# Side-chain swaps in a minibinder against an MBL fold metallo-hydrolase

The target is an MBL fold metallo-hydrolase from Pseudomonadota.

Target sequence: MSTIEREESWAATMRVCMPWPGIMAFYDGRIENKRLYSQEANWLDDGAYSLGTATYVIYQGTEAVVYDTHMSLRHAAFIRHTLQSQGITDIRVVMSHWHTDHVAGNGAFSDCEIIACDLTRALLSENRERLETGKPPIKPVVMPTATFHNCLTLHVGTIELELRQLDIHSADGVVVKIPSLGLVLAGDTLEDTLTYVTEPDRLDTHLKELARFKQWHFQWLLPNHGRYEIIELGGYPRELIDATEKYVAQLIRLKTDSSLANLSLKEFAAESLATGAVAWFEPYEAVHRHNVEQVLALEGTYVDY

Starting binder sequence: MSVYELLAEMLRELEAAGFMDDAFEVRRRIRELGLSRVTWDELIEHLRELAEDESYPEEFREAIRRLIEKVKRARQ

Predicted structure:
């Protein structure tokens, strides 16, 4: 049975690194035999913490943009304290999308500008009660103070940020392209080992949006879920996109060939694992089973409409 | 300890010693090398090139030499 942490210590295993000049990464999770909230299944312990979560800060001088507020108020407070100790006085938040481990810490930045795409604001409003009554609850849900549609250009000092909407993983996805570094902060649009499917009826859109993403000019990717050692060295090459495309394409094939559900994860994603674009990680076995189940639930073994 | 972990540990030591810009340059070169595609011998040779590049401070180059030895032992 895993040890459950007191809430005041939920950020105790946070790791901080600087993968690029002007970028901090705040990584927590992948700690064996440790749970934060409870022994029962929940989005924090069986998602954000077990899979590992990184959020990022872009900073220069006294200015910073915080890209996602992490999995708890305590994690977000840790981030804010770190920034204050660096002499940062002007903080803005950019949200990647509306999901739990990206918004749980918004309350620690309630006095800051919080920027999101318009769809993220709508989805937060529509799902406020679910977020506030979940396990653990996110209370209060703090709303964006500013919204944009499609794209928005920001600056942190002299660093240009291009906020761009991508309908990948969640319809409201927002990534941060940093042209001077050839870098994209990718949110959940890409994951190592594999993507978590929340919209199994939109996998064709997922592929189209990945193809659009590949047309952009950049070399490096920092996802919110991946290997700490890769993130610490500066992130993933573009092959992470190729791995995600192959996995989504295989899930689409599952719709017409249910025997693919019999493959182990190592068999299902064998090519991408062999190249090293992604790495097998045991907690992603449950994510893969979830994804397969979601796709099969759209087949004729369930109620057709 | 994986090669990634050894590299990360060495880079953190360089940063603590005040060689921040050099550490970012090493990160850049390592990323461009594509560690998933190279052999241990190719990695060692690339690290040796860094250690022999006199444009870097001697303390930095010595840290790279120590890393080469750690990588050689780890592949055993």
């Amino acid at each position: 049975m895993s040890t459950i942490e007191r809430e005041e210590s939920w950020a105790a295993t946070m790791r901080v690194c600087m993968p690029w000049p002007g970028i901090m990464a705040f990584y927590d999770g992948r700690i064996e035999n440790k749970r934060l909230y409870s022994q029962e299944a929940n989005w924090l312990d069986d998602g954000a913490y077990s899979l590992g979560t990184a959020t990022y800060v872009i900073y220069q001088g006294t200015e910073a943009v915080v890209y996602d507020t992490h999995m708890s108020l305590r994690h977000a407070a840790f981030i804010r304290h770190t920034l204050q100790s660096q002499g940062i006085t002007d903080i803005r938040v950019v949200m990647s999308h509306w999901h739990t481990d990206h918004v749980a810490g918004n309350g620690a930045f309630s006095d800051c500008e919080i920027i999101a795409c318009d769809l993220t604001r709508a989805l937060l409003s529509e799902n406020r009660e679910r977020l506030e009554t979940g396990k653990p609850p996110i209370k209060p849900v703090v709303m964006p103070t500013a919204t944009f549609h499609n794209c928005l250009t920001l600056h942190v000092g002299t660093i240009e940020l291009e906020l761009r909407q991508l309908d990948i993983h969640s319809a409201d996805g927002v990534v941060v392209k940093i042209p001077s570094l050839g870098l994209v902060l990718a949110g959940d649009t890409l994951e190592d080992t594999l993507t978590y499917v929340t919209e199994p009826d939109r996998l064709d859109t997922h592929l189209k949006e990945l193809a659009r993403f590949k047309q952009w000019h950049f070399q490096w990717l920092l996802p919110n879920h991946g290997r700490y050692e890769i993130i610490e060295l500066g992130g993933y090459p573009r092959e992470l996109i190729d791995a995600t495309e192959k996995y989504v394409a295989q899930l689409i094939r599952l719709k017409t060939d249910s025997s693919l559900a019999n493959l182990s994860l190592k068999e299902f994603a064998a090519e991408s694992l062999a190249t090293g674009a992604v790495a097998w990680f045991e907690p992603y076995e449950a994510v893969h089973r979830h994804n397969v189940e979601q796709v099969l639930a759209l087949e004729g073994t369930y109620v057709d409409y | 300890m994986s090669v990634y972990e050894l590299l990360a540990e060495m880079l953190r030591e360089l940063e603590a010693a005040g060689f921040m810009d050099d550490a970012f340059e090493v990160r850049r070169r390592i990323r461009e090398l594509g560690l998933s595609r190279v052999t241990w011998d190719e990695l060692i040779e690339h690290l040796r090139e860094l250690a022999e590049d006199e444009s870097y401070p001697e303390e930095f180059r010595e840290a790279i030499r120590r890393l080469i030895e750690k990588v050689k032992r780890a592949r055993q």

All structures and outcomes here are computed predictions, plausible but unconfirmed by measurement.

## The binder's first two helices and nearby loops

My guess from the model is that A8N leaves binding about unchanged. Ala8, in the binder's first helix, rests against target Glu232. Asparagine keeps that contact, reaches target Leu233 and uses its amide to hydrogen-bond with the backbone of target Glu229. Elsewhere, binder Met20 loses its contact with target Met18, which may offset the gain. The starting design remains the parent sequence, the best so far and the one on which the next variant is built.

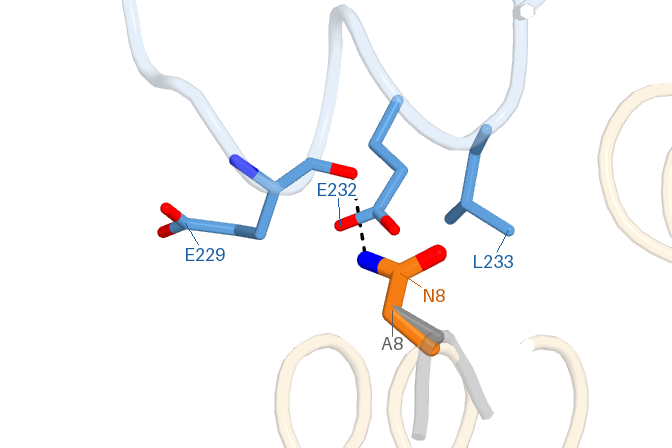
The A8N swap, with the old side chain in gray, the new one in orange and target Glu229, Glu232 and Leu233 in blue. Dashes in these pictures mark polar contacts in a single prediction; the text counts only contacts that most of the models share.

Variant S36D/Y56I has a predicted affinity far below that of the parent sequence. Both positions lie in binder loops: Ser36 grazes target Thr275 and Gly276, while Tyr56 has no lasting contact with the target. The variant cannot be placed reliably on the target, so there are no new contacts to inspect. Aspartate might be repelled by nearby target Glu239, or losing the tyrosine might disturb the binder's fold. Neither swap can be blamed alone, and both are dropped.

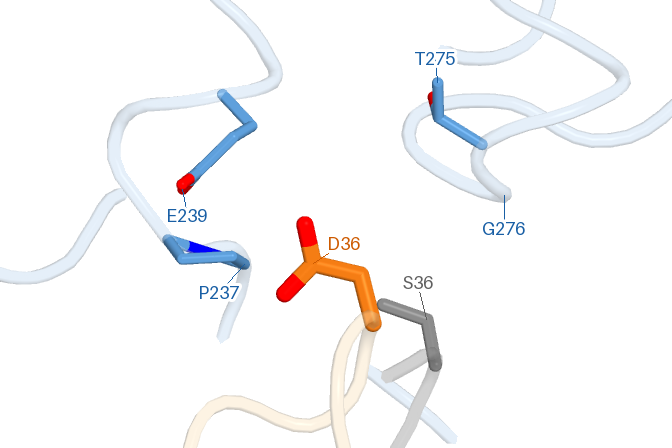
The S36D swap near target Pro237, Glu239, Thr275 and Gly276.

Introducing F24M into the binder sharply lowers its predicted affinity for the target. Phe24, in the second helix, lies against a hydrophobic loop patch formed by target Met18, Trp20 and Pro21. With methionine, the model finds no convincing bound arrangement. Methionine is also hydrophobic, but its flexible chain probably cannot replace the broad, rigid face that a ring offers to tryptophan and proline. Phe24 stays.

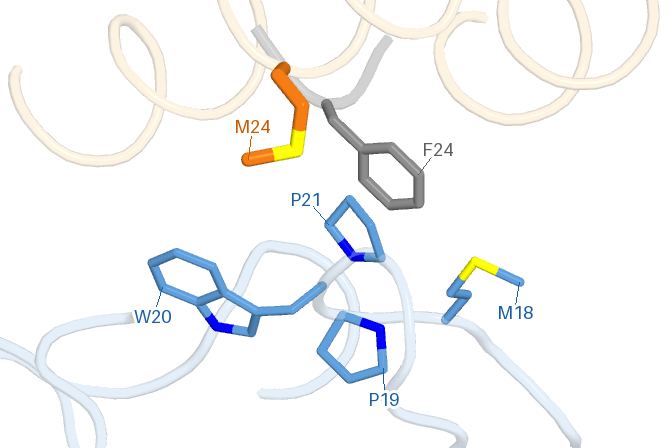
The F24M swap beside target Met18, Pro19, Trp20 and Pro21.

With L7V included, the binder is expected to outbind the parent sequence. Leu7, in the first helix, only brushes target Leu233, and the smaller valine does the same, so the contacts do not explain the gain. L7V is carried forward into the parent sequence.

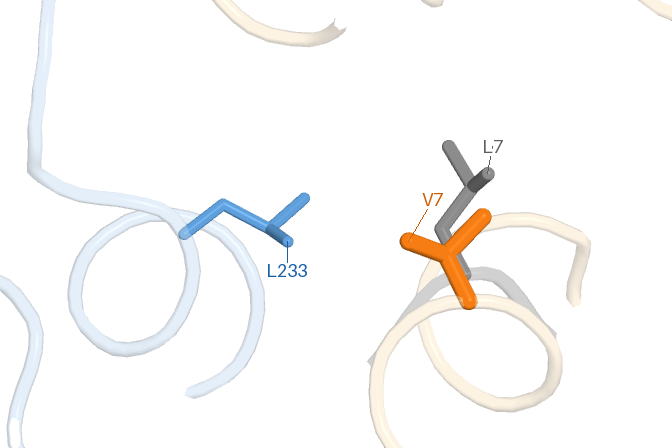
The L7V swap with target Leu233.

Benchmarked against the parent sequence, the R12N/M20F variant ranks far lower for predicted binding. Arg12, in the binder's first helix, forms a salt bridge with target Glu232, and Met20, in the second, leans on target Met18. No dependable complex emerges for the variant. Short, neutral asparagine cannot keep the salt bridge, and phenylalanine may fit poorly where methionine can bend. Either change or both could be responsible, and neither is kept.

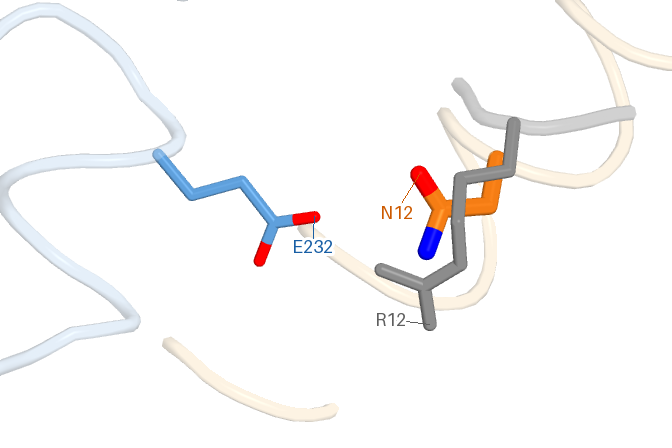
The R12N swap with target Glu232, the variant overlaid on the earlier design's pose.

My guess, going by the prediction, is that L35I weakens binding. Leu35, in a binder loop, makes glancing contact with target Leu233, whereas isoleucine makes equally faint contact with target Ile230. Branching closer to the backbone may suit this loop less well, though such light contacts say little about the cause. The parent sequence keeps Leu35.

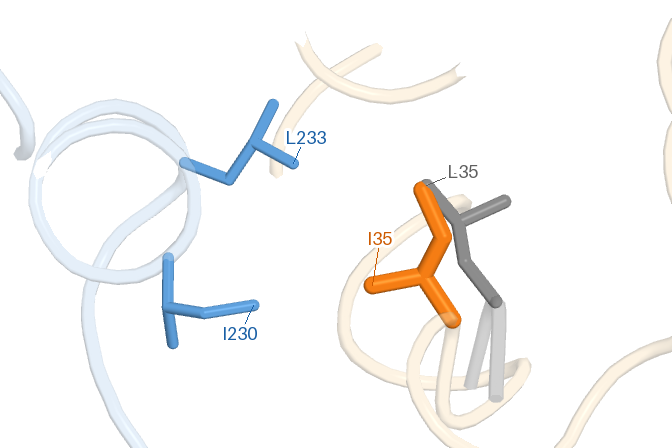
The L35I swap near target Ile230 and Leu233.

## Facing target Glu232 and the Trp20 loop

Variant A8Y shows a large drop in computed affinity relative to the parent sequence. Binder Ala8 fits its methyl group against target Glu232, and with tyrosine there the model no longer settles on a binding mode. Since asparagine is tolerated at this position, the likely problem is the bulk of a ring wedged against the target helix. The swap is discarded.

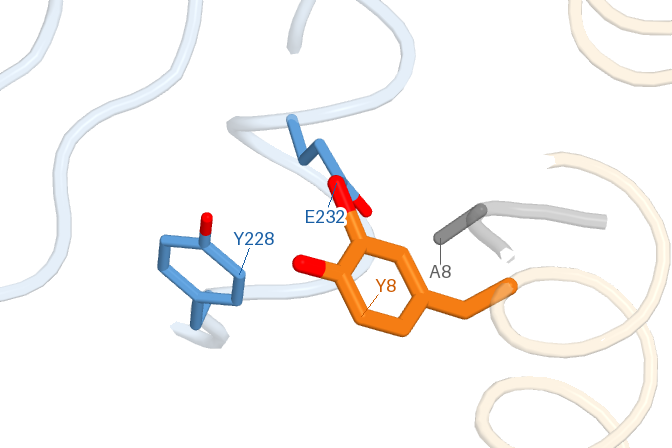
The A8Y swap beside target Tyr228 and Glu232.

Introducing F24R into the binder greatly lowers its modelled affinity. The phenylalanine ring that covers target Met18, Trp20 and Pro21 gives way to a flexible, charged side chain, and the binder's position on the target becomes uncertain. Burying a charge on this nonpolar patch is probably costly. Taken with F24M, the result suggests that the patch needs the ring's shape as well as its hydrophobicity. Phe24 is again retained.

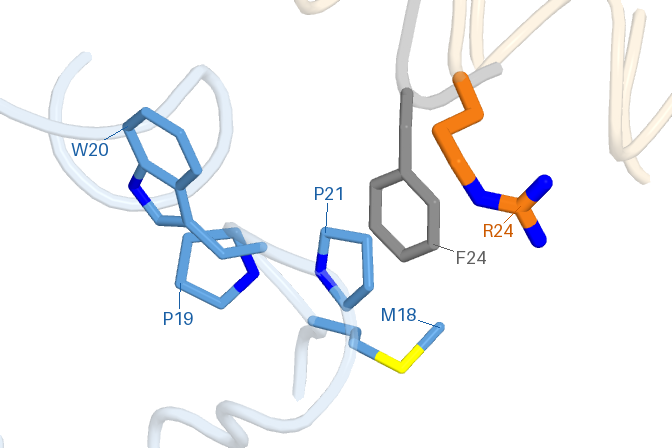
The F24R swap with target Met18, Pro19, Trp20 and Pro21.

With A8N included, this time alongside Val7, the binder is predicted to outbind the parent sequence by a wide margin. Like alanine, Asn8 sits against target Glu232, and it adds a hydrogen bond to the backbone of target Glu229. Binder Ile30 also comes to rest on target Leu233. A compact amide seems able to reach the target backbone without the crowding suspected for tyrosine.

The same swap makes little predicted difference in the starting design, and L7V is all that separates the two backgrounds. Valine may let the binder settle so that it gains the hydrogen bond without giving up the contact between binder Met20 and target Met18. A neutral swap can therefore be worth retesting after a neighbor changes. The parent sequence now carries L7V/A8N.

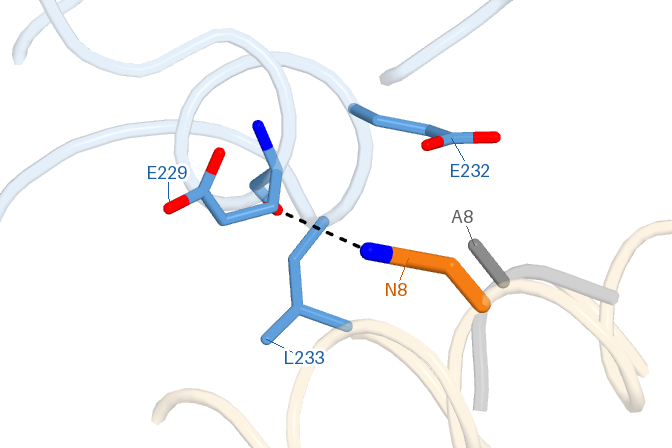
The A8N swap near target Glu229, Glu232 and Leu233.

## Outside the contact surface

Benchmarked against the parent sequence, the V3K/F60V variant ranks far higher for predicted binding. Neither position 3, in the binder's first helix, nor position 60, in its fourth, holds a steady contact with the target before or after the swaps. The interface changes indirectly, as binder Leu35 settles onto target Leu233 and binder Ile30 eases away from it.

Lysine may suit a solvent-facing site, and a smaller residue at position 60 may alter how the helices fit together. The contacts do not establish either idea, and the credit cannot be divided between the swaps. Both join the parent sequence.

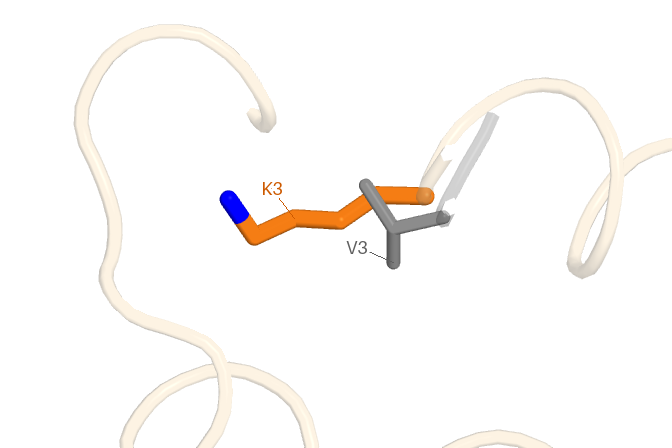
The V3K swap, with no target residue close enough to be drawn.

## Around target Leu233

My guess from the model is that R31N severely weakens binding. Arg31, in the binder's second helix, lies against target Trp20, Trp220, Leu233 and Gly234, and hydrogen-bonds to the backbone of that leucine. The asparagine variant yields no trustworthy complex. Arginine's flat, positively charged tip pairs well with tryptophan rings and backbone carbonyls, and asparagine is probably too short to span this site. Arg31 is kept.

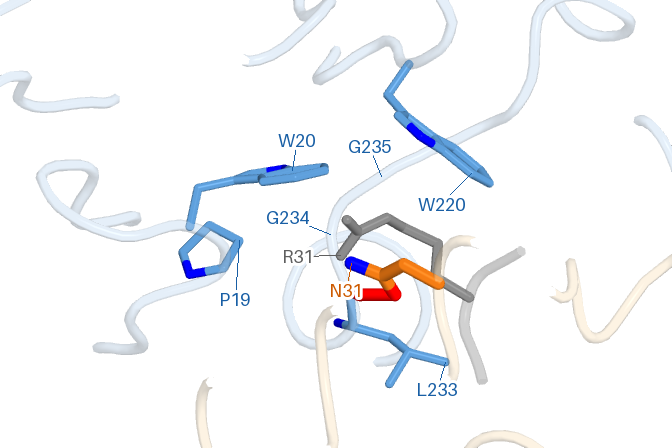
The R31N swap among target Pro19, Trp20, Trp220, Leu233, Gly234 and Gly235.

Variant L35R has a lower predicted affinity than the parent sequence. Binder Leu35 rests on target Leu233, whereas arginine forms a salt bridge with target Glu239. Binder Arg37 loses its own bridge to that glutamate and instead hydrogen-bonds to the backbone of target Ala274. Binder Tyr4 also loses contact with target Ile230, although binder Ile30 returns to target Leu233.

The new salt bridge thus appears only to replace an existing one, at some cost in hydrophobic packing. Any gained contact has to be weighed against what it displaces. Leu35 stays.

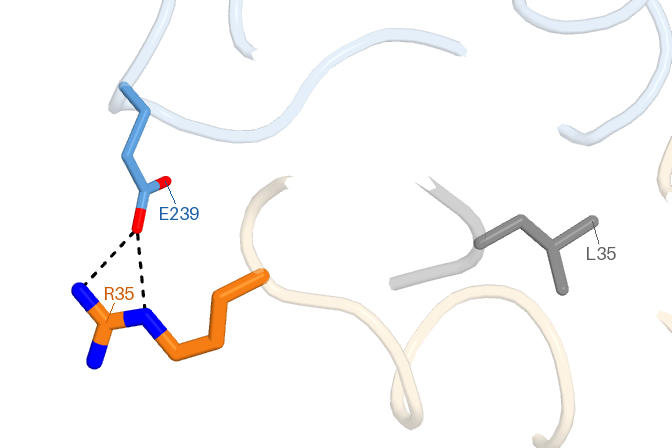
The L35R swap with target Glu239, the old binder overlaid on the new pose.

Introducing R27L into the binder steeply lowers its computed affinity. Arg27, in the second helix, stretches along target Pro19 and Leu233 and donates a hydrogen bond to the backbone of target Glu232. With leucine, the model cannot dock the binder with any certainty. Leucine offers nonpolar surface, but its shorter side chain cannot make that hydrogen bond, which plausibly explains the loss. The swap is not kept.

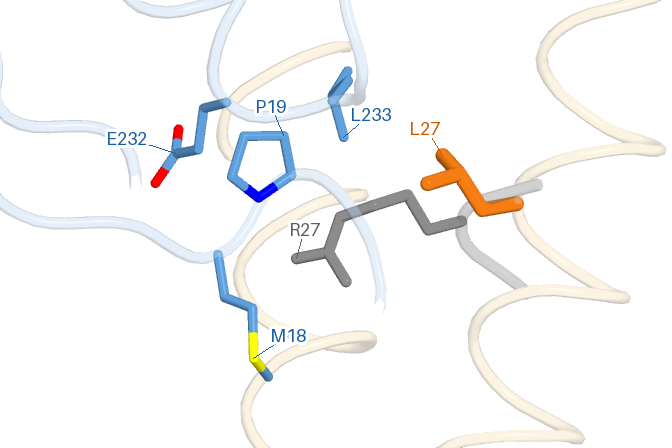
The R27L swap near target Met18, Pro19, Glu232 and Leu233.

With I30V included, the binder is expected to track the parent sequence closely. Ile30, in the second helix, only skims target Leu233 in this background, as does valine. Trimming one carbon from so marginal a contact seems to matter little, and the parent sequence keeps Ile30.

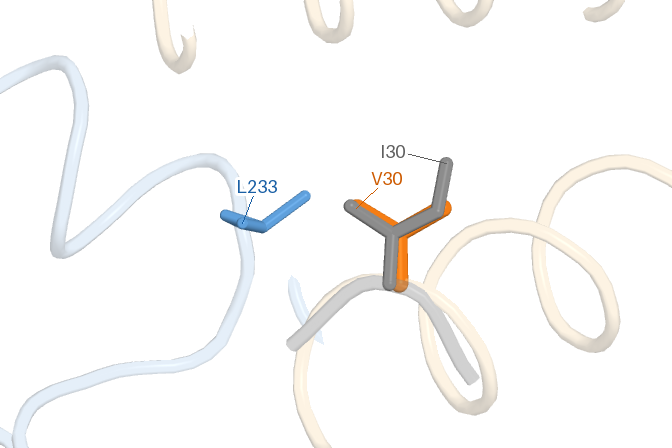
The I30V swap with target Leu233.

## The interface as a whole

The best design overall carries V3K/L7V/A8N/F60V. It ranks far above the starting design for predicted binding, and its interface is modelled with confidence.

Final binder sequence: MSKYELVNEMLRELEAAGFMDDAFEVRRRIRELGLSRVTWDELIEHLRELAEDESYPEEVREAIRRLIEKVKRARQ

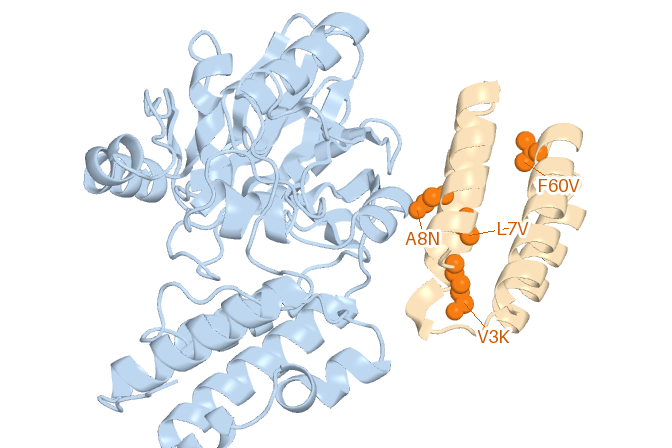
The whole final complex, with the target in pale blue, the binder in pale orange and the side chains that differ from the start as orange spheres.

The predictions favor a binder that grips both the target helix from Glu229 to Leu233 and the target loop from Met18 to Pro21. On the binder's first helix, Tyr4 spreads an aromatic ring over target Glu229, Ile230 and Leu233. Position 8 does best with a compact amide when Val7 is beside it. In the final model, Asn8 hydrogen-bonds to target Glu232 as well as to the backbone of target Glu229. Binder Arg12 pairs with target Glu232 and binder Met20 covers target Met18, though their separate importance is untested.

On the binder's second helix, the predictions favor an aromatic ring at position 24 and arginines at 27 and 31, whose long side chains combine packing with hydrogen bonds to the target backbone. In the following loop, they favor leucine at 35 against target Leu233, leaving target Glu239 to binder Arg37. Lys3 and Val60 are favored as a pair despite lying off the interface, while position 30 accepts isoleucine or valine.

The changes to avoid, by these predictions, are a bulky ring at binder position 8, a flexible or charged replacement for Phe24, shorter side chains at 27 or 31, isoleucine or arginine at 35, and the combinations R12N/M20F and S36D/Y56I.